# Nanobody design against a bacterial DUF3052 domain-containing protein

Target, DUF3052 domain-containing protein: MAGYSGKSLGDKLGLKAGMKVYFKNLPEEVQKELKEHIKEIKIVKTVKGTLDYLHVFEKETKELKKQFPKLVENLAEKGMIWISWPKGSSKVPTDLNENIVREIGLELGIVDVKVCAVSEIWSGLKFYKRKK

Starting nanobody, numbered sequentially along the chain: QVQLQESGGGSVQAGGSLTLSCAASGYVFDLFGMGWFRQAPGKENEGVAAISSNGDRITYADSVKGRFTISRDNAKDTVYLRMNSLKPEDTAIYYCASLLGFNGNTYDFLYWGQGTQVTVSS

Predicted starting complex, target first:
């Protein structure tokens, strides 16, 4: 998980001190891995304003489609959105997969740039706004 | 500023009841688990009860099972400990804490309260 570079999960996800950050459904095991970053970032309760980092854990396509547009609307120009869904190997029920998550993001006009394991249970796909 | 503020402590006779409250501010309360911990004179700090962020996982120390109930109200950023059938052994300073990564078994500490005294007399 810390990876071959010695980077923590928070560093691999691109969390930096001072960021305005939104989490939805942040799993407990991911919280443990992010402990060094959690005290240094500005976590917000709601998707409002201009946010540097948004990370949503979802299991259902309908729920993701409902909320993803609001995430994009509140994303800073150089901010990032991570969408996480359960890995197939986790046996957690989900109708999401990498291709479905990518398609939803691309339809909203943002681009996927990175996929990685977020934990043993969760995968993540990272998006940025398109460059002009 | 992060603040966890306990209230509801006091003195009560054995067999009595108290309800402790812990009001949180300065952070996003409903992302994290919460726990109650106590320290009696001359003893080490011990876990009493813990509750996950959404309330779906709750753990109690064996010594308080059936007598104490932890609950939380995420709309009020408050966690509670209802203590029934109190015994002199329950005399302690009670602390609430915000828990990082509570999975029903393990966790790390994030923030601590200031403590409230509970005294149970015979």
């Amino acid at each position: 998980m810390a990876g071959y570079s010695g980077k923590s999960l928070g560093d691999k996800l691109g969390l930096k001190a001072g960021m305005k950050v939104y989490f939805k459904n942040l799993p407990e095991e991911v919280q443990k891995e992010l402990k060094e970053h959690i005290k240094e970032i500005k976590i917000v309760k709601t998707v409002k304003g201009t946010l540097d980092y948004l990370h949503v854990f979802e299991k259902e396509t309908k729920e993701l489609k409902k909320q993803f547009p609001k995430l994009v609307e509140n994303l800073a120009e150089k901010g990032m959105i991570w969408i996480s869904w359960p890995k197939g190997s986790s046996k957690v029920p989900t109708d999401l997969n990498e291709n479905i998550v990518r398609e939803i993001g691309l339809e909203l006009g943002i681009v996927d740039v990175k996929v990685c394991a977020v934990s043993e249970i969760w995968s993540g796909l990272k998006f940025y706004k398109r460059k002009k | 500023q992060v603040q966890l503020q306990e209230s509801g402590g006091g003195s009560v006779q054995a067999g009595g009841s108290l309800t402790l409250s812990c009001a949180a501010s300065g952070y996003v309360f409903d992302l994290f688990g919460m726990g109650w911990f106590r320290q009696a004179p001359g003893k080490e700090n011990e876990g009493v009860a813990a509750i996950s962020s959404n309330g779906d996982r709750i753990t109690y120390a064996d010594s308080v099972k059936g007598r104490f109930t932890i609950s939380r109200d995420n709309a009020k950023d408050t966690v509670y400990l209802r203590m029934n059938s109190l015994k002199p052994e329950d005399t302690a300073i009670y602390y609430c804490a915000s828990l990082l990564g509570f999975n029903g078994n393990t966790y790390d500490f994030l923030y601590w309260g200031q403590g409230t005294q509970v005294t149970v007399s015979s």

Every structure and binding outcome here is a computed prediction, and nothing has been measured.

## The CDR loops around target Gln31 and Ile43

The variant with F32L, L100Q and F102G is compared with the starting nanobody, the initial working design, and its predicted binding is far worse. Binder Phe32 in CDR1 and Leu100 in CDR3 originally rest against the target's helical residues Gln31 and Ile38, with Leu100 also reaching target Lys35. Binder Phe102 only grazes target Glu28. The variant has no reliable placement on the target. Lost nonpolar contact around Ile38 is a plausible cause, though the substitutions cannot be separated.

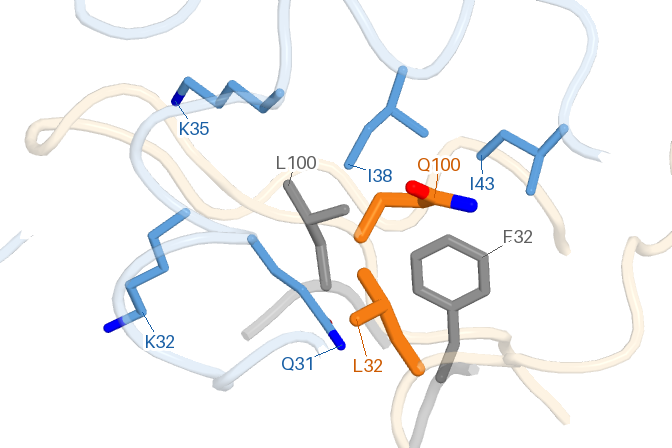
L100Q and F32L, laid onto the earlier pose near target Gln31, Lys35 and Ile38, with old side chains gray, new ones orange and target residues blue. The close-ups each come from a single predicted structure, whose polar contacts are dashed; the text follows the consensus of the predictions, so the two can differ.

Should V28I, N103K and N105G be adopted, the target is expected to be held far more weakly. Binder Val28 in CDR1 sits against the target loop of Ile43, Val44 and Lys45, while the two CDR3 asparagines make no consistent contact. No dependable complex emerges to explain the loss. Isoleucine may crowd the loop, or the added charge and flexibility may unsettle CDR3.

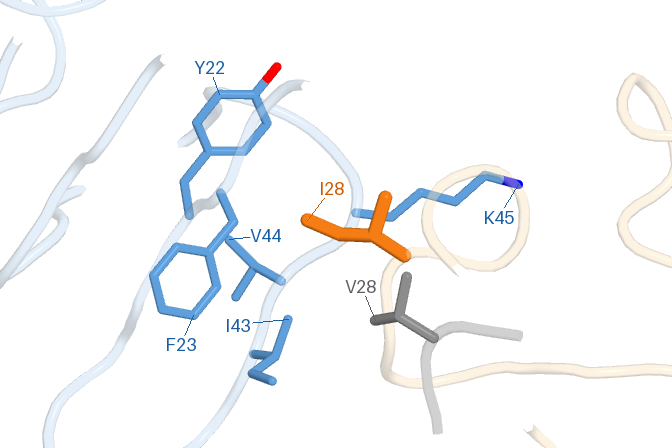
V28I beside target Ile43, Val44 and Lys45.

In the model, L31F, S53K, L100V and G101Y render the binder far stickier toward the target, and this variant becomes the working design. Binder Leu31 touches target Ile43 and makes a backbone hydrogen bond to target Gln31. Phenylalanine keeps both and extends its packing to target Phe23, Leu26, Gln31 and Ile38, a mostly nonpolar patch well suited to a broad ring. In CDR2, where serine has no stable partner, the longer Lys53 hydrogen bonds to the target's Gln31 and Leu26 backbone.

In CDR3, Val100 stays against target Lys35 and Ile38 and makes a backbone hydrogen bond to Gln31, as binder Gly101 did before. The new Tyr101 lies against target Lys32. Binder Phe32 loses its contact with target Gln31, and binder Thr106 its hydrogen bond to Lys32. The gain belongs to the substitutions as a group.

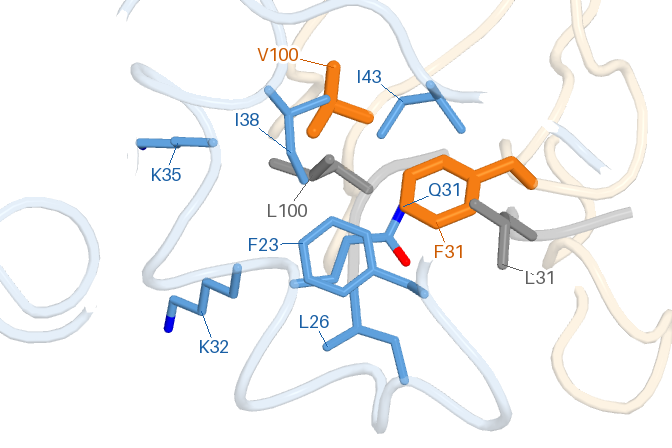
L31F and L100V among target Phe23, Leu26, Gln31, Lys35, Ile38 and Ile43.

For F31N, R57N and V100A, the predicted effect on binding is strongly unfavorable. A small polar amide replaces the binder's ring on the nonpolar patch, and alanine offers less surface to target Lys35 and Ile38. CDR2 also gives up Arg57, which forms a salt bridge with target Glu28 in the working design. The model cannot place this variant with confidence, and any of these losses could contribute.

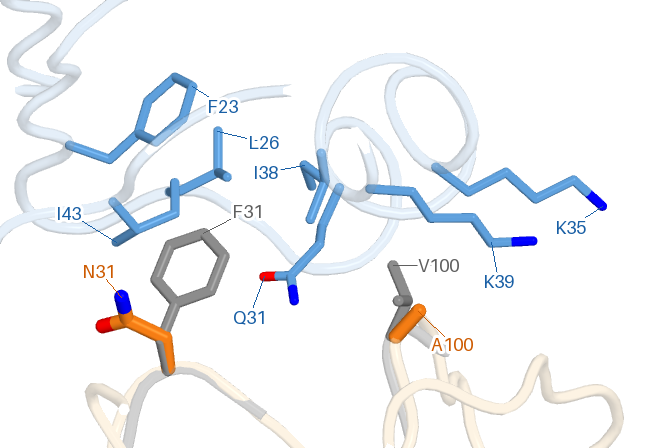
F31N and V100A, laid onto the earlier pose near target Phe23, Leu26, Lys35 and Ile38.

Per the model, D30R, K53R and L110S together probably impair recognition of the target severely. Reversing the charge of binder Asp30 removes its salt bridge with target Lys45, and the binder adopts a different pose. Its Arg53 pairs with target Glu29 and Glu120, replacing the lysine's hydrogen bonds to Leu26 and Gln31. Binder position 110 leaves target Lys39 and only brushes Pro93. The new salt bridges apparently do not make up for the original arrangement.

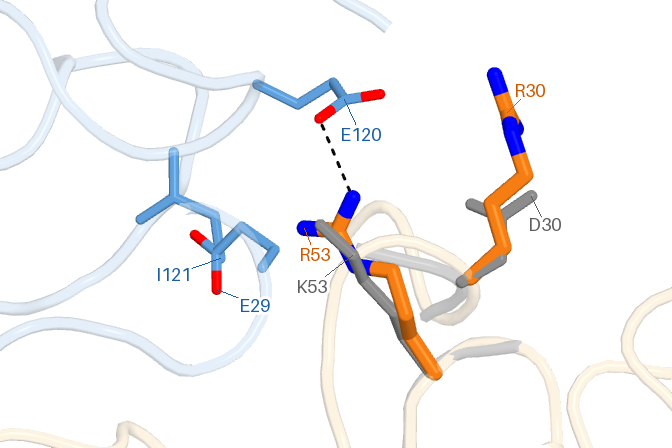
K53R and D30R with target Glu29, Glu120 and Ile121, the old binder laid onto the new pose.

## The target helix at Lys35 to Lys39 and the adjoining patch

Were the binder to take on L110M, the result would be an improvement in predicted binding, and the working design does take it on. At this CDR3 position, both leucine and methionine lie against target Lys39. A flexible, unbranched side chain may fit the lysine's hydrocarbon stem more comfortably, but the unchanged contacts do not explain the gain.

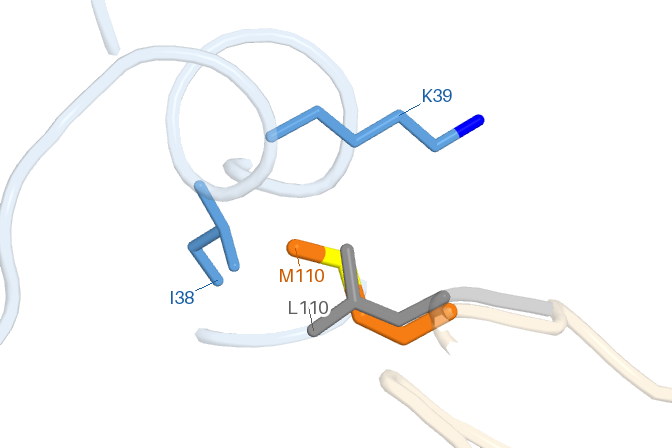
L110M beside target Ile38 and Lys39.

The variant with V28P, F32L, Y101F and D108E is compared with the working design, and its computed binding is far worse. Proline constrains the CDR1 backbone where Val28 meets the target loop, and leucine replaces the ring on target Ile38. Binder Tyr101, lying against target Glu28 and Lys32, loses its hydroxyl, while the acid paired with target Lys35 grows longer. With no trustworthy pose, the loss cannot be assigned to any one change.

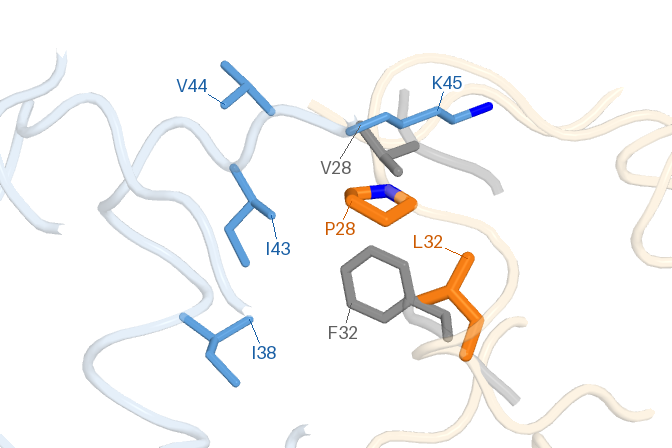
V28P and F32L near target Ile38, Ile43, Val44 and Lys45.

Should F31S, K53W and R57V be adopted, the predicted hold on the target will be far weaker. Serine is too small and polar to cover the patch beneath binder Phe31. Tryptophan puts a bulky ring where binder Lys53 hydrogen bonds to target Leu26 and Gln31, and valine cannot form a salt bridge with target Glu28. These are likely costs inferred from the old contacts, since the variant's placement is uncertain.

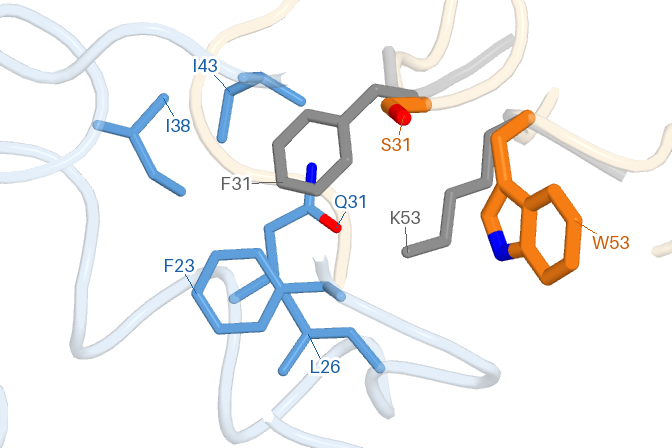
F31S and K53W, laid onto the earlier pose near target Phe23, Leu26 and Gln31.

In the model, V100F, Y101N, D108G and F109Y render the binder far less sticky toward the target. All lie in CDR3. A large ring replaces the compact valine against target Lys35 and Ile38, the tyrosine over Glu28 and Lys32 shrinks, and the salt bridge to Lys35 loses its acid. Binder Phe109 only skims target Lys39 to begin with. No convincing pose results, perhaps because so much of the surface facing the helices changes at once.

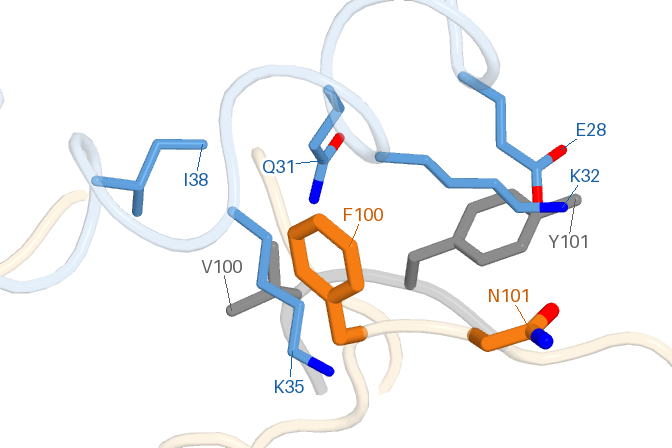
V100F and Y101N near target Glu28, Lys32, Lys35 and Ile38.

For F31L, Y101G, N105T and M110L, the modelled effect on binding is strongly unfavorable. Binder Leu31 still touches target Leu26 and Ile43 and keeps its backbone hydrogen bond, but lacks the ring's packing against Phe23, Gln31 and Ile38. Binder Gly101 trades contact with target Glu28 and Lys32 for a backbone bond to Gln31, while binder Lys53 and Val100 lose their bonds to that glutamine. Lys53 replaces binder Arg57 as the partner of Glu28. Binder Leu110 meets target Ile38 and Lys39, and Thr105 stays unengaged. Removing the two rings seems the likeliest cause.

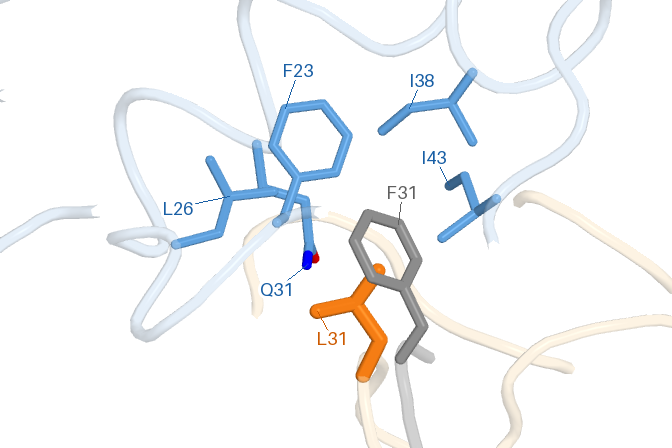
F31L among target Phe23, Leu26, Gln31, Ile38 and Ile43.

Per the model, F31L, V100L and N105G probably impair recognition of the target. Binder Leu31 again gives up packing against target Phe23, Gln31 and Ile38. Binder Leu100 keeps the valine's contacts and adds packing against Gln31, and position 105 has no consistent partner either way. This points toward the value of Phe31 without isolating it. The drop is smaller than in the previous variant, which also lacks Tyr101.

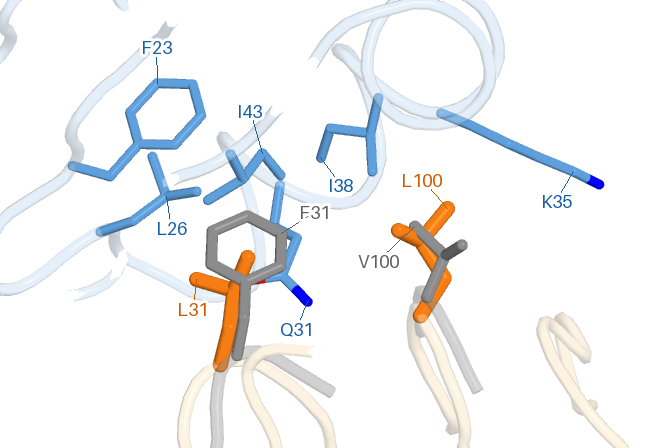
F31L and V100L near target Phe23, Leu26, Gln31, Lys35 and Ile38.

## CDR3 and the target's helical lysines

Were the binder to take on N103D, the result would be a large loss of predicted binding. Neither asparagine nor aspartate touches the target consistently here, so local contacts offer no explanation. Elsewhere, binder Val28 loses target Val44, binder Lys53 its bond to the target's Leu26 backbone, and binder Val100 its contact with target Ile38. Binder Phe109 and Met110 gain contacts with target Lys35. The added charge may shift how the binder sits.

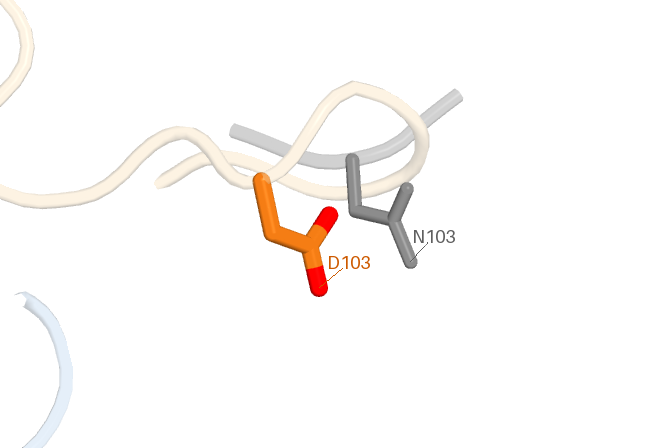
N103D, with the old binder laid onto the new pose and no target residue near enough to draw.

The Y101G variant is compared with the working design, and its predicted binding is far worse. The binder's tyrosine covers target Glu28 and Lys32, whereas glycine supplies only a backbone hydrogen bond to Gln31. Binder Phe102 gains a backbone bond to target Glu28, but binder Val100 loses its links to target Gln31 and Ile38, and binder Val28 parts from target Val44. This lone substitution shows that position 101 matters, probably both for its own packing and for steadying its neighbors.

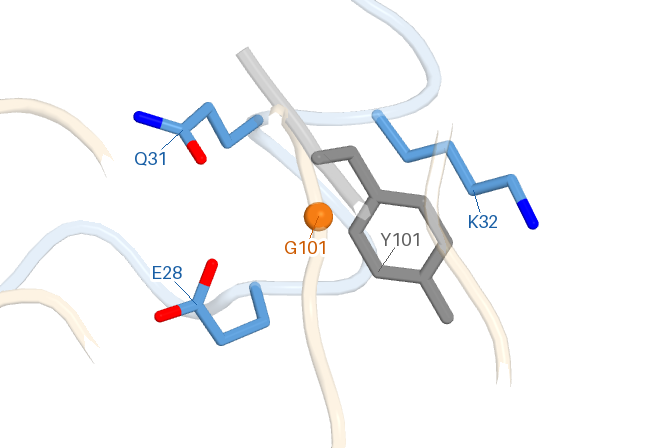
Y101G beside target Glu28, Gln31 and Lys32.

Should D108S be adopted, the target is expected to be held about equally tightly, and the working design keeps Asp108. The aspartate lies against target Lys35 and forms a salt bridge with it, while serine only grazes Lys35 and Lys39. Binder Val100 gains contact with Lys39, and binder Tyr101 loses target Glu28. This salt bridge appears dispensable, as can happen when water competes for exposed charges.

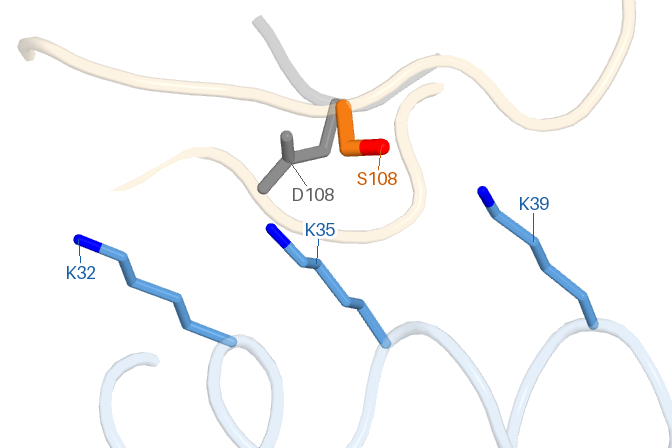
D108S near target Lys32, Lys35 and Lys39.

In the model, N103D, D108E and F109V render the binder stickier toward the target, and all three enter the working design. Binder Asp103 now forms a salt bridge with target Lys32. Binder Glu108, one methylene longer than aspartate, pairs with both target Lys35 and Lys39, although it also approaches the like-charged Glu36. Binder Val109 gives up the phenylalanine's marginal contact with Lys39.

Nearby, binder Tyr101 leaves target Glu28 and spreads onto Gln31 and Lys35, and binder Phe102 gains a backbone bond to Glu28. Binder Arg57 loses its salt bridge and Met110 its contact with target Lys39. Better charge matching to the lysines is a reasonable explanation. Since N103D alone is strongly unfavorable, its effect seems to depend on the accompanying substitutions.

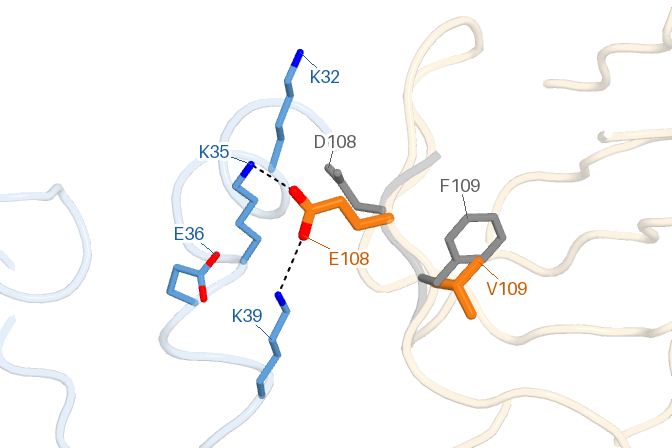
D108E and F109V near target Lys32, Lys35, Glu36 and Lys39.

## CDR1 and the aromatic residues of CDR3

For V28F, D30S, Y101V and T106Y, the computed effect on binding is strongly unfavorable. Binder Phe28 reaches the same target loop residues as valine, and Ser30 loses the salt bridge to target Lys45. Binder Val101 keeps target Lys32 and Lys35 but not Gln31. Binder Tyr106 exchanges threonine's hydrogen bond to Lys32 for packing there and a bond to Lys35. Binder Met110 gains target Ile38 and Lys39, while Phe102 loses its bond to target Glu28. The added packing apparently cannot offset the lost charge pair and the smaller residue at 101.

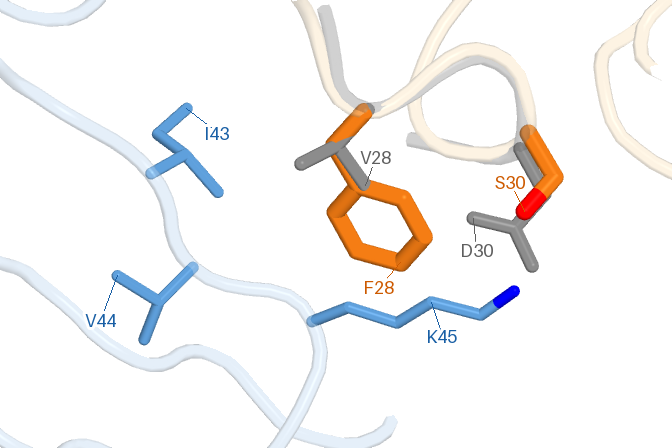
V28F and D30S beside target Ile43, Val44 and Lys45.

Per the model, F32M, Y101H and F102Y probably impair recognition of the target greatly. Methionine replaces the binder's ring on target Ile38, and histidine offers a smaller, more polar ring to target Gln31, Lys32 and Lys35. Binder Phe102 bonds to target Glu28 through backbone, which tyrosine could in principle preserve. The variant cannot be positioned reliably, so the cause stays open.

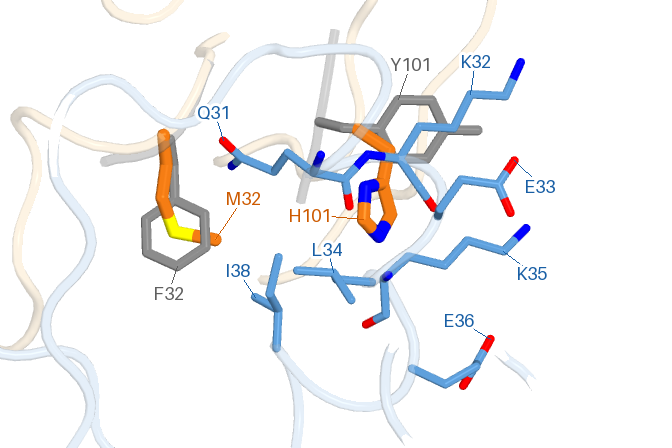
Y101H and F32M, laid onto the earlier pose near target Gln31, Lys32, Lys35 and Ile38.

Were the binder to take on F31N, F32P and F102Y, the result would be a large loss of modelled binding. CDR1 loses both rings that meet target Ile38, including the one spanning the nonpolar patch, and proline may distort the loop. Binder position 102, next to target Glu28, gains a hydroxyl. No credible pose remains, consistent with an important role for these CDR1 rings.

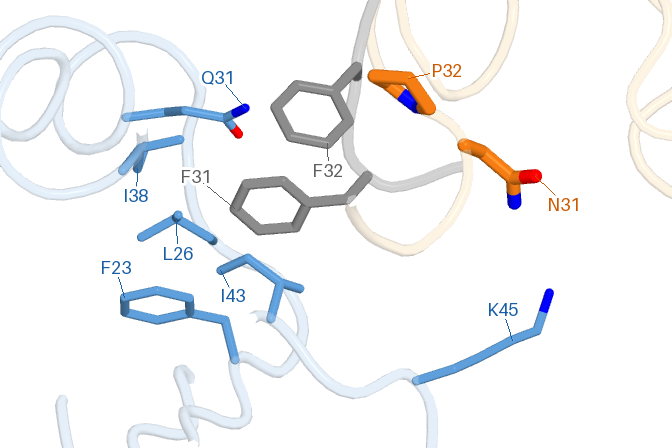
F31N and F32P, laid onto the earlier pose near target Phe23, Leu26, Ile38 and Ile43.

## The whole interface

The best design carries L31F, S53K, L100V, G101Y, N103D, D108E, F109V and L110M. It is predicted to bind far better than the starting nanobody, with a confidently modelled interface.

Final sequence: QVQLQESGGGSVQAGGSLTLSCAASGYVFDFFGMGWFRQAPGKENEGVAAISKNGDRITYADSVKGRFTISRDNAKDTVYLRMNSLKPEDTAIYYCASLVYFDGNTYEVMYWGQGTQVTVSS

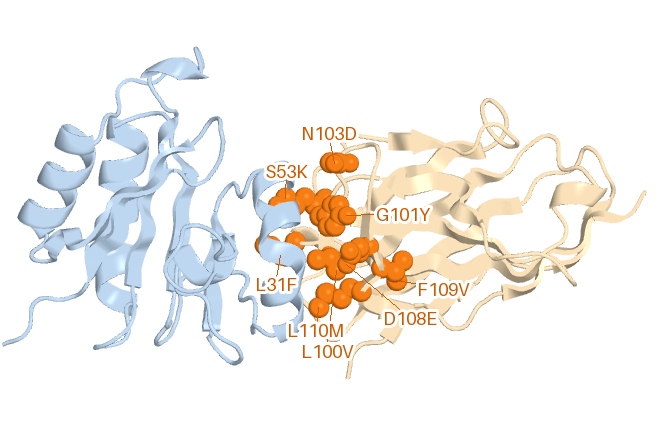
The final complex, with the target pale blue, the binder pale orange and side chains that differ from the start as orange spheres.

The predictions favor a binder with phenylalanine at 31, covering the target's Phe23, Leu26, Ile38 and Ile43, and tyrosine at 101, lying along target Lys32. Around these rings, the favored binder has Val28 against the target loop, Asp30 paired with target Lys45, Phe32 and a compact Val100 against target Ile38, and Lys53 hydrogen bonding to target Leu26 and Gln31. Of these positions, only 101 is tested alone.

In CDR3, the predictions also favor acids at 103 and 108 facing the target's Lys32, Lys35 and Lys39, when Asp103 comes with Glu108 and Val109. Methionine is preferred to leucine at 110, for reasons the contacts leave unclear. The predictions argue against glycine at 101 and against Asp103 on its own. With less certainty, because other substitutions accompany them, they also disfavor smaller or polar residues at 31, losing the ring at 32 or the acid at 30, and bulkier side chains at 53.